A phenylalanine on a loop, lying between a set of strands and a stretch rich in proline and aspartate, marks this site on the Gp37 protein of Enterobacterales.

Target sequence: MNTLNILNDTVNRLQRALPRLACELFPDDPDSYRLNHDIGALLVSYSNTDFGVSQAVDYVMQEQPVRVVVTLVFRSLNSSRGAISALDEVRRVLAGFRPRGCHAPYVLVSEKCLGFASGVWQFALVVQARSMFVQDEPEAPAGIPASLYQEEVS

The starting design was a 64-residue minibinder that faced the site with two helices.

Starting sequence: GDFAALFIVHHGELFAEQGPDSPQARMLEAAAQRYVDRLEREPSTPESERSLASLRRYLAKVRS

Folding the sequences together gives this model.
């Protein structure tokens, strides 16, 4: 399972649960992003992973706790259509949701207001789901039958 | 500053805090530099000068 699939599953989950909002991946060109929705948007991005130690001798298999940031971009703060109400909804939608390929569901990590500018509020919610990183099989040396080694990975 | 400056600077700081060499932190640094370059080519306004100030402070911090 790869990280992009986790991000796409998260976007799809948010889109289905909160269809009144624009839900999408964080923009590749943030300098050109503008909110073009009359309520708000949820932007999903990969943040980082602090890999666990390998669980096997002579083979790489380790915890991959994938951190994801959900950015809330909203035109109001305290109304029923505002960022505070949306934070409550996003927490409930994501907490306990397990993206495909993850062995544990999202937990909530942190949340903060990033600011207000040009009539738009910005918040960030950080969540984490755990998957497992497993190495590809080692290549077999030339001239030795593959049956003596694990399957070659290219 | 404007919305774009706030968006870039705060996400850039957030991502850098969570991973010092993360691809997202690098992406936001690159976006900040692109926006500075664009604003420097345009006629100066009080708002563009505020945006430049915040972007330059952020860039100085993440590059130090």
């Amino acid at each position: 399972m790869n990280t992009l699939n986790i991000l796409n599953d998260t976007v799809n989950r948010l889109q289905r649960a909160l269809p009144r909002l624009a839900c999408e991946l964080f923009p590749d060109d943030p300098d050109s992003y503008r909110l073009n929705h009359d309520i708000g948007a949820l932007l999903v991005s990969y943040s980082n992973t602090d890999f666990g130690v390998s669980q096997a001798v002579d083979y790489v298999m380790q915890e991959q706790p994938v951190r994801v940031v959900v950015t809330l971009v909203f035109r109001s703060l305290n109304s029923s259509r505002g960022a505070i109400s949306a934070l409550d909804e996003v927490r409930r939608v994501l907490a306990g949701f397990r993206p495909r390929g993850c062995h544990a569901p999202y937990v909530l990590v942190s949340e903060k207001c990033l600011g207000f500018a040009s009539g738009v509020w910005q918040f960030a919610l950080v969540v984490q789901a755990r998957s497992m990183f497993v190495q590809d099989e080692p290549e077999a040396p030339a001239g030795i039958p593959a049956s003596l080694y694990q399957e070659e990975v290219s | 500053g404007d919305f774009a400056a706030l968006f870039i600077v705060h996400h850039g700081e957030l991502f850098a805090e969570q991973g010092p060499d993360s691809p997202q932190a690098r992406m936001l640094e690159a976006a900040a530099q692109r926006y500075v370059d664009r604003l420097e080519r345009e006629p100066s306004t009080p708002e563009s000068e505020r945006s430049l100030a915040s972007l330059r402070r952020y860039l100085a911090k993440v590059r130090s």

All structures and binding changes described here were predicted by a computational model, and none was measured.

## Candidate 1: valine at 14

Valine in place of Leu14, on the binder's first helix, was predicted to be very harmful. Leucine had rested against the target's Val69, whereas the valine variant could not be placed with confidence. The shorter side chain probably failed to reach this hydrophobic strand surface.

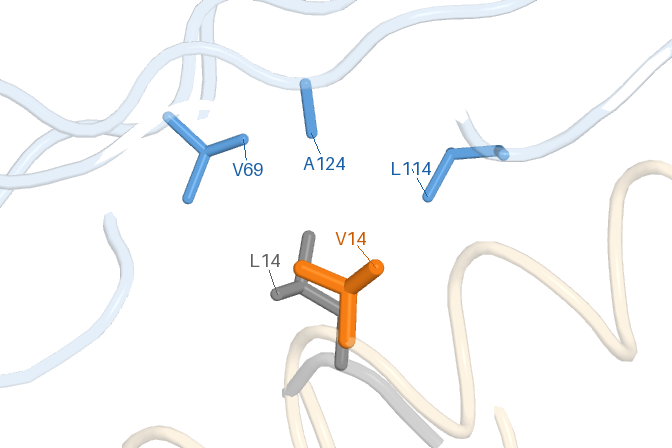
Valine (orange) in place of Leu14 (gray), with the target's Val69, Leu114 and Ala124 in blue. These views use one predicted model apiece and draw its polar contacts as dashes; some don't hold up in repeat predictions, and the text doesn't count them.

## Candidate 2: tryptophan at 24

On the second helix, tryptophan in place of Gln24 badly underperformed the starting design in silico. Glutamine had lain against the target's Tyr46 and hydrogen-bonded to its backbone. No reliable binding mode emerged with tryptophan, whose rigid rings may have been too bulky here.

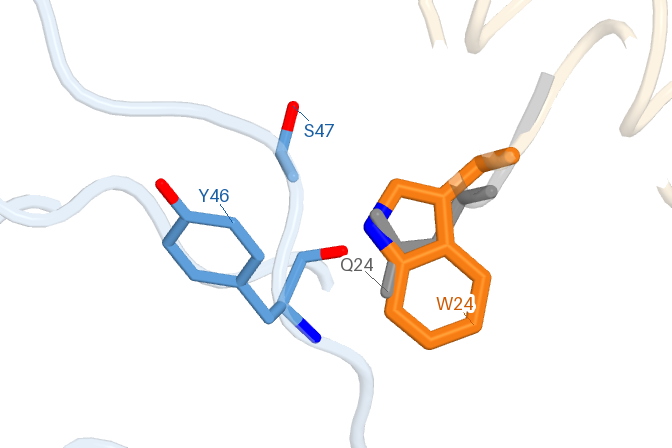
Tryptophan in place of Gln24, beside the target's Tyr46 and Ser47.

## Candidate 3: tyrosine at 11

Tyrosine in place of His11, on the first helix, was expected to reduce affinity sharply. Histidine had touched the target's Phe26 and Leu114 while hydrogen-bonding to Thr71. The tyrosine complex was uncertain, perhaps because a larger ring could not fit among these neighbours.

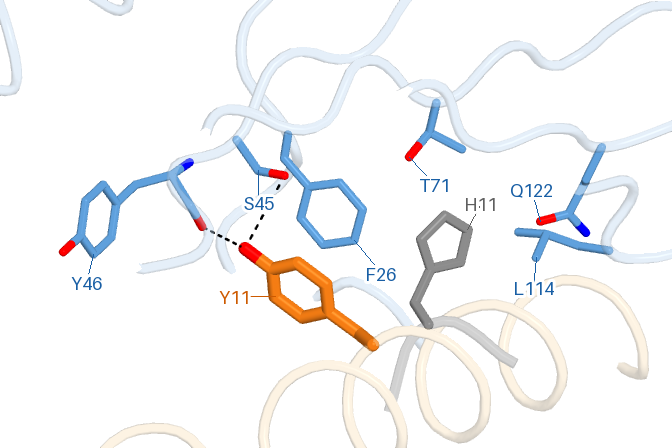
Tyrosine in place of His11, with target residues including Phe26, Thr71 and Leu114.

## Candidate 4: asparagine at 11

Asparagine in place of His11 was predicted to be helpful. It gave up the target's Leu114, kept the Phe26 contact and Thr71 hydrogen bond, and added a bond to Gln122. Nearby, the binder's Leu14 settled onto the target's Leu114 and Ala124, although binder residues Phe3 and Leu6 lost some packing. An amide, able to both donate and accept hydrogen bonds, seemed well suited to this polar spot. This became the best design so far.

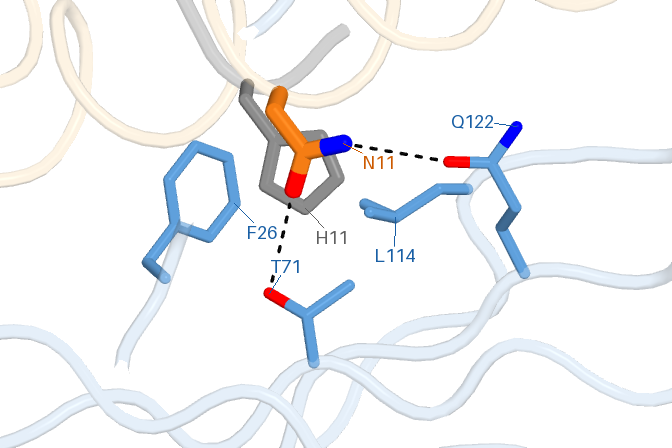
Asparagine in place of His11, among the target's Phe26, Thr71, Leu114 and Gln122.

## Candidate 5: tyrosine at 3

With tyrosine in place of Phe3, early in the first helix, the binder underperformed severely in silico. Phenylalanine had nestled against the target's Tyr33, Arg34, Val73 and Val120, with a backbone hydrogen bond to Ser118. The variant had no dependable placement, suggesting that this largely nonpolar pocket lacked room or a partner for a hydroxyl.

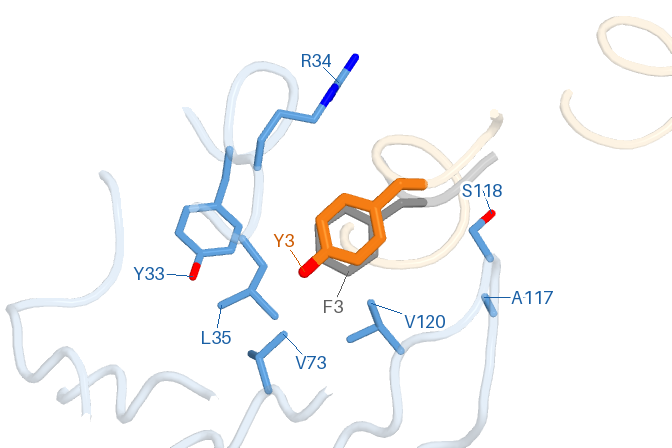
Tyrosine in place of Phe3, near the target's Tyr33, Arg34, Val73 and Val120.

## Candidate 6: phenylalanine at 14

Phenylalanine in place of Leu14 was expected to enhance affinity greatly. Leucine had by then been touching the target's Leu114 and Ala124, and the ring retained these while reaching Val69, Lys112 and Val126. Fuller coverage of the strands probably outweighed losses elsewhere, including the hydrogen bond from the binder's Asn11 to the target's Thr71. The swap was carried forward alongside Asn11.

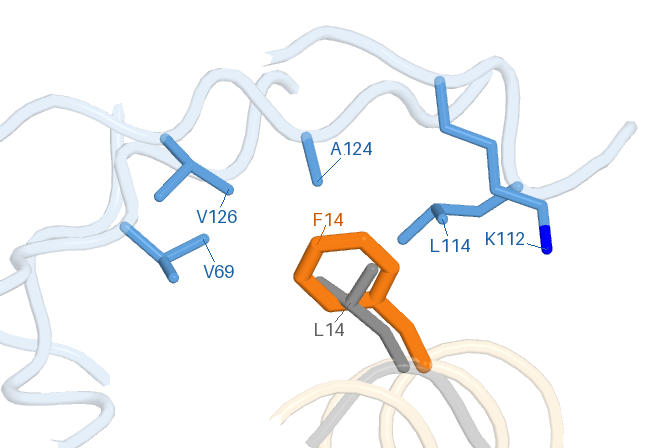
Phenylalanine in place of Leu14, with the target's Val69, Lys112, Leu114, Ala124 and Val126.

## Candidate 7: isoleucine at 3

Isoleucine in place of Phe3 was predicted to be harmful. Where the ring had engaged the target's Tyr33, Arg34, Val73 and Val120, isoleucine only grazed Tyr33 and Ser118. Taken with the tyrosine result, this suggested a pocket matched to both the size and the nonpolar character of phenylalanine.

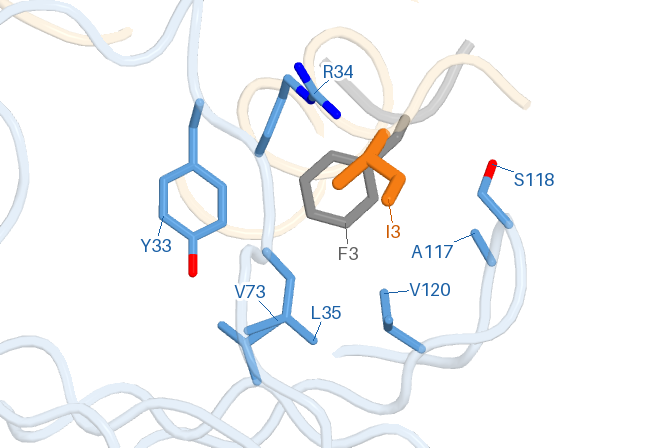
Isoleucine in place of Phe3, near the target's Tyr33, Val73, Ser118 and Val120.

## Candidate 8: arginine at 14

Arginine in place of Phe14 underperformed the best design so far by a wide margin in silico. The ring's broad contact around the target's Val69 and Leu114 gave way to an uncertain complex. A positive charge was probably unwelcome on this hydrophobic patch, particularly beside the target's Lys112.

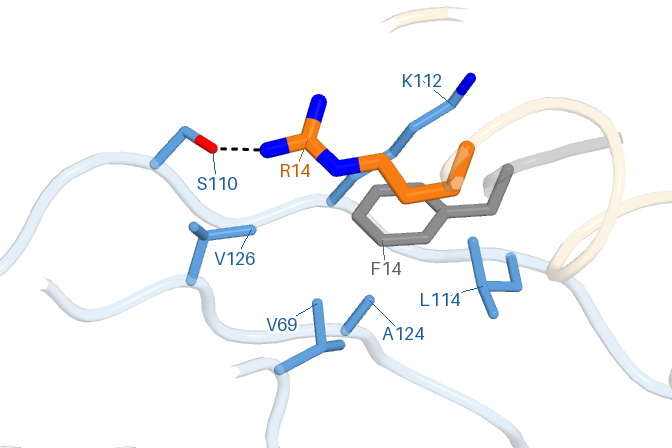
Arginine in place of Phe14, with target residues including Val69, Lys112 and Leu114.

## Candidate 9: valine at 7

Valine in place of Phe7, on the first helix, was expected to reduce affinity substantially. It still met the target's Phe26 and Tyr33 but no longer reached Pro27, Pro30 or Leu43. The small side chain likely left a hollow for which new contacts elsewhere could not compensate.

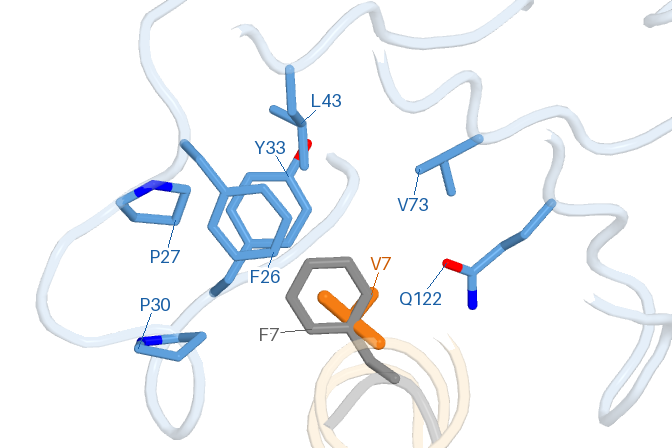
Valine in place of Phe7, among the target's Phe26, Pro27, Pro30, Tyr33 and Leu43.

## Candidate 10: glutamine at 11

Glutamine in place of Asn11 was predicted to be harmless, with no clear benefit. It preserved the contacts with the target's Phe26 and Gln122 and restored a hydrogen bond to Thr71, while the binder's Phe7 slipped off the target's Pro27. Either amide appeared to serve, and asparagine stayed.

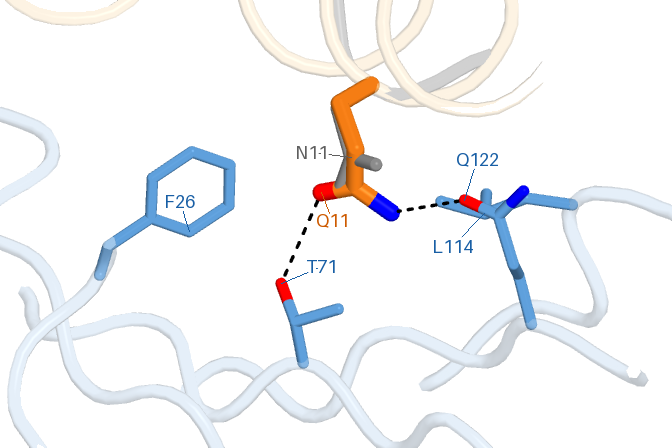
Glutamine in place of Asn11, with the target's Phe26, Thr71, Leu114 and Gln122.

## Candidate 11: arginine at 27

Arginine in place of Met27, on the second helix, left predicted affinity about the same. Like methionine, it lay against the target's Asp28 and Pro30, but it exchanged the Phe26 contact for a salt bridge to Asp28 and a hydrogen bond to the backbone of Pro27. The polar gains may simply have balanced the lost packing, and methionine was retained.

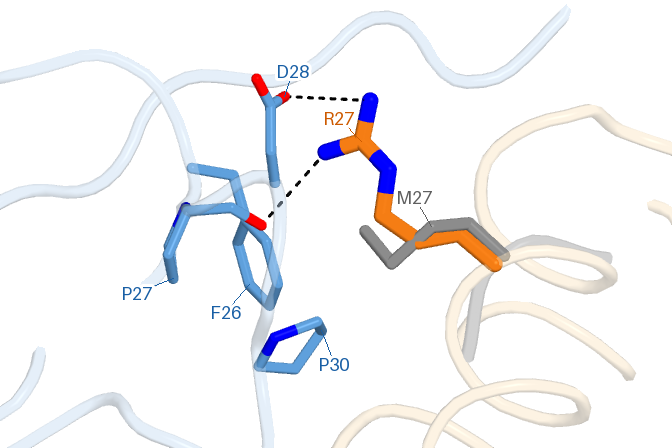
Arginine in place of Met27, beside the target's Phe26, Pro27, Asp28 and Pro30.

## Candidate 12: glutamine at 6

On the first helix, glutamine in place of Leu6 performed much like the best design so far in silico. Both side chains leaned on the target's Ala117, a modest contact that apparently did not require a hydrophobic residue. Leucine was kept.

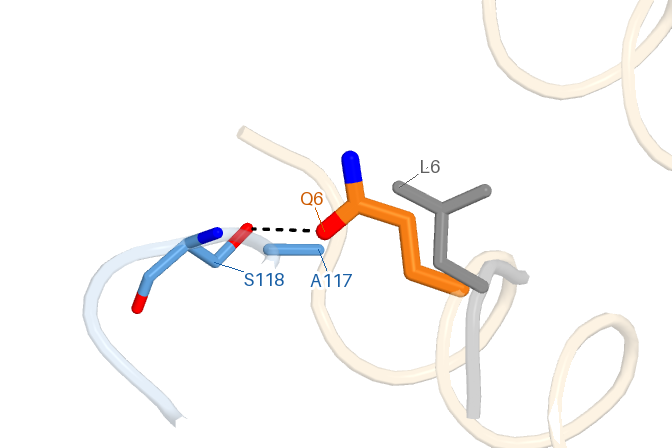
Glutamine in place of Leu6, next to the target's Ala117 and Ser118.

## Candidate 13: isoleucine at 7

Isoleucine in place of Phe7 was expected to reduce affinity. It held on to the target's Phe26 and Tyr33 and picked up Val73, but lost Pro27, Pro30 and Leu43. As with valine, a branched aliphatic group seemed unable to span the space that the ring had filled.

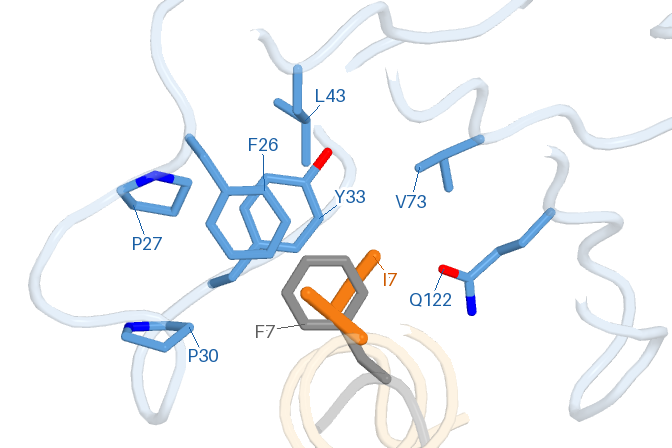
Isoleucine in place of Phe7, with target residues including Phe26, Pro30, Tyr33 and Val73.

## Candidate 14: methionine at 24

Methionine in place of Gln24 outperformed the best design so far in silico. By this stage glutamine lay against the target's Phe26 and Ser45, without its earlier hydrogen bond. Methionine touched the same residues, so the contacts alone did not explain the gain. A flexible nonpolar chain may have been easier to bury than an amide and easier to fit than tryptophan. Met24 was carried forward with Asn11 and Phe14.

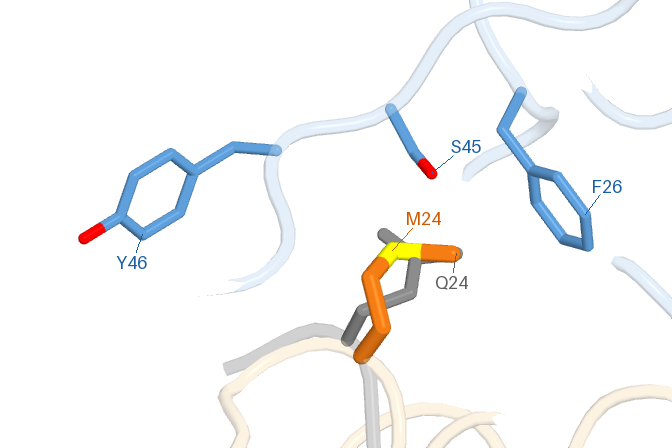
Methionine in place of Gln24, near the target's Phe26, Ser45 and Tyr46.

## Candidate 15: methionine at 6

Methionine in place of Leu6 was predicted to be harmless but offered no advantage. The contact with the target's Ala117 persisted, again pointing to a tolerant position, and leucine remained.

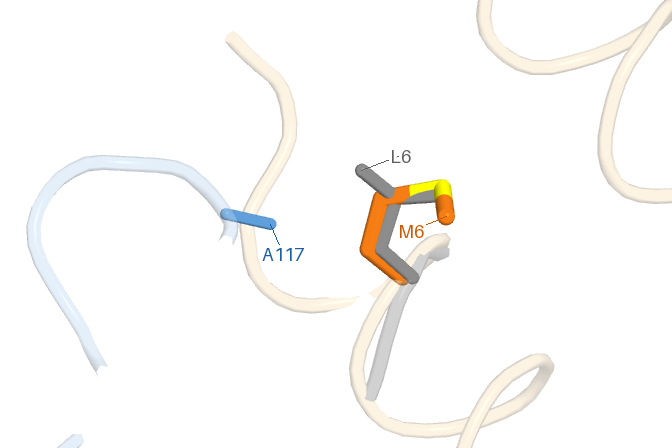
Methionine in place of Leu6, beside the target's Ala117.

## Candidate 16: tryptophan at 17

Tryptophan in place of Glu17, late in the first helix, was predicted to be highly harmful. Glutamate had formed a salt bridge with the target's Lys112, and the variant yielded no trustworthy arrangement of the complex. The lost charge, the added bulk or both could have been responsible.

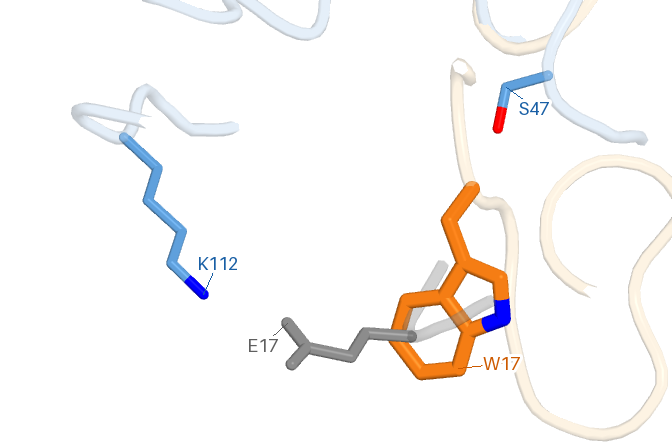
Tryptophan in place of Glu17, overlaid on the earlier design's pose, with the target's Ser47 and Lys112.

## Candidate 17: aspartate at 18

With aspartate in place of Gln18, also on the first helix, the binder underperformed in silico. Glutamine had only brushed the target's Ser47, Asn48 and Val126, and aspartate skimmed Asn48 alone. Such faint contacts explained little, although the binder's Pro23 and Met27 also lost touch with the target's Tyr46 and Asp28, respectively.

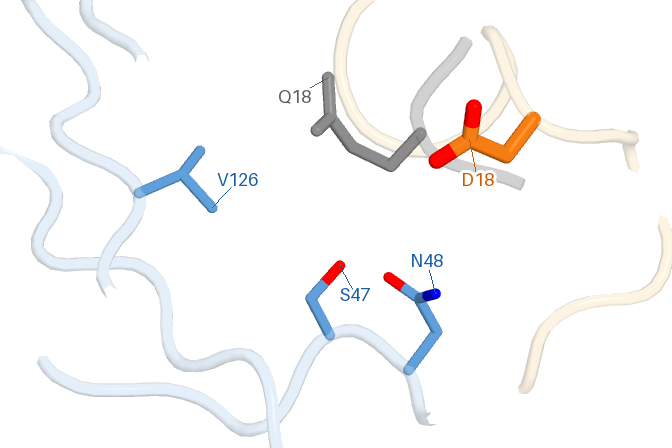
Aspartate in place of Gln18, near the target's Ser47, Asn48 and Val126.

## What the predictions favored

The best design overall was candidate 14, which carried Asn11, Phe14 and Met24. It far outperformed the starting design in silico, and its interface was predicted with confidence.

Final sequence: GDFAALFIVHNGEFFAEQGPDSPMARMLEAAAQRYVDRLEREPSTPESERSLASLRRYLAKVRS

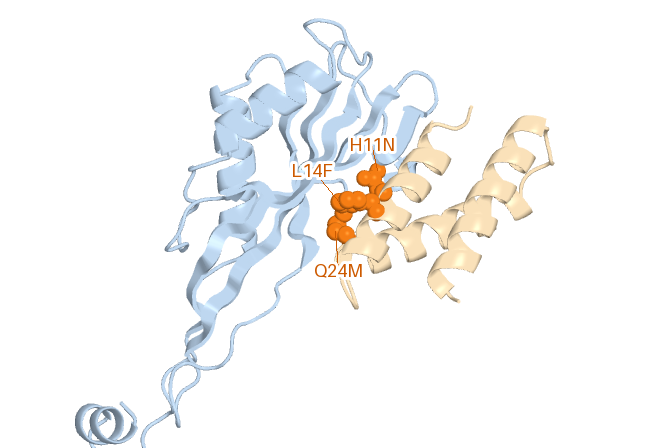
The final complex, with the target in pale blue, the binder in pale orange and the changed side chains as orange spheres.

The predictions favored a row of phenylalanines along the binder's first helix. Position 3 fitted against the target's Tyr33, Val73 and Val120, position 7 among Phe26, Pro30, Tyr33 and Leu43, and position 14 across the strands around Val69 and Leu114. Between these anchors, binder position 11 did best with an amide that could hydrogen-bond to the target's Gln122. Methionine was preferred at 24, beside the target's Phe26, and the binder's Glu17 and Gln18 each fared better than the one alternative tried. Positions 6 and 27 tolerated the swaps made there. The binder's Arg34 and Arg38 paired with the target's Asp29 and Asp31, though their contribution was untested.

The predictions argued against smaller aliphatic residues at the phenylalanine anchors, a hydroxyl on the ring at 3, a positive charge at 14, aspartate at 18, and bulky aromatics at 11, 17 or 24.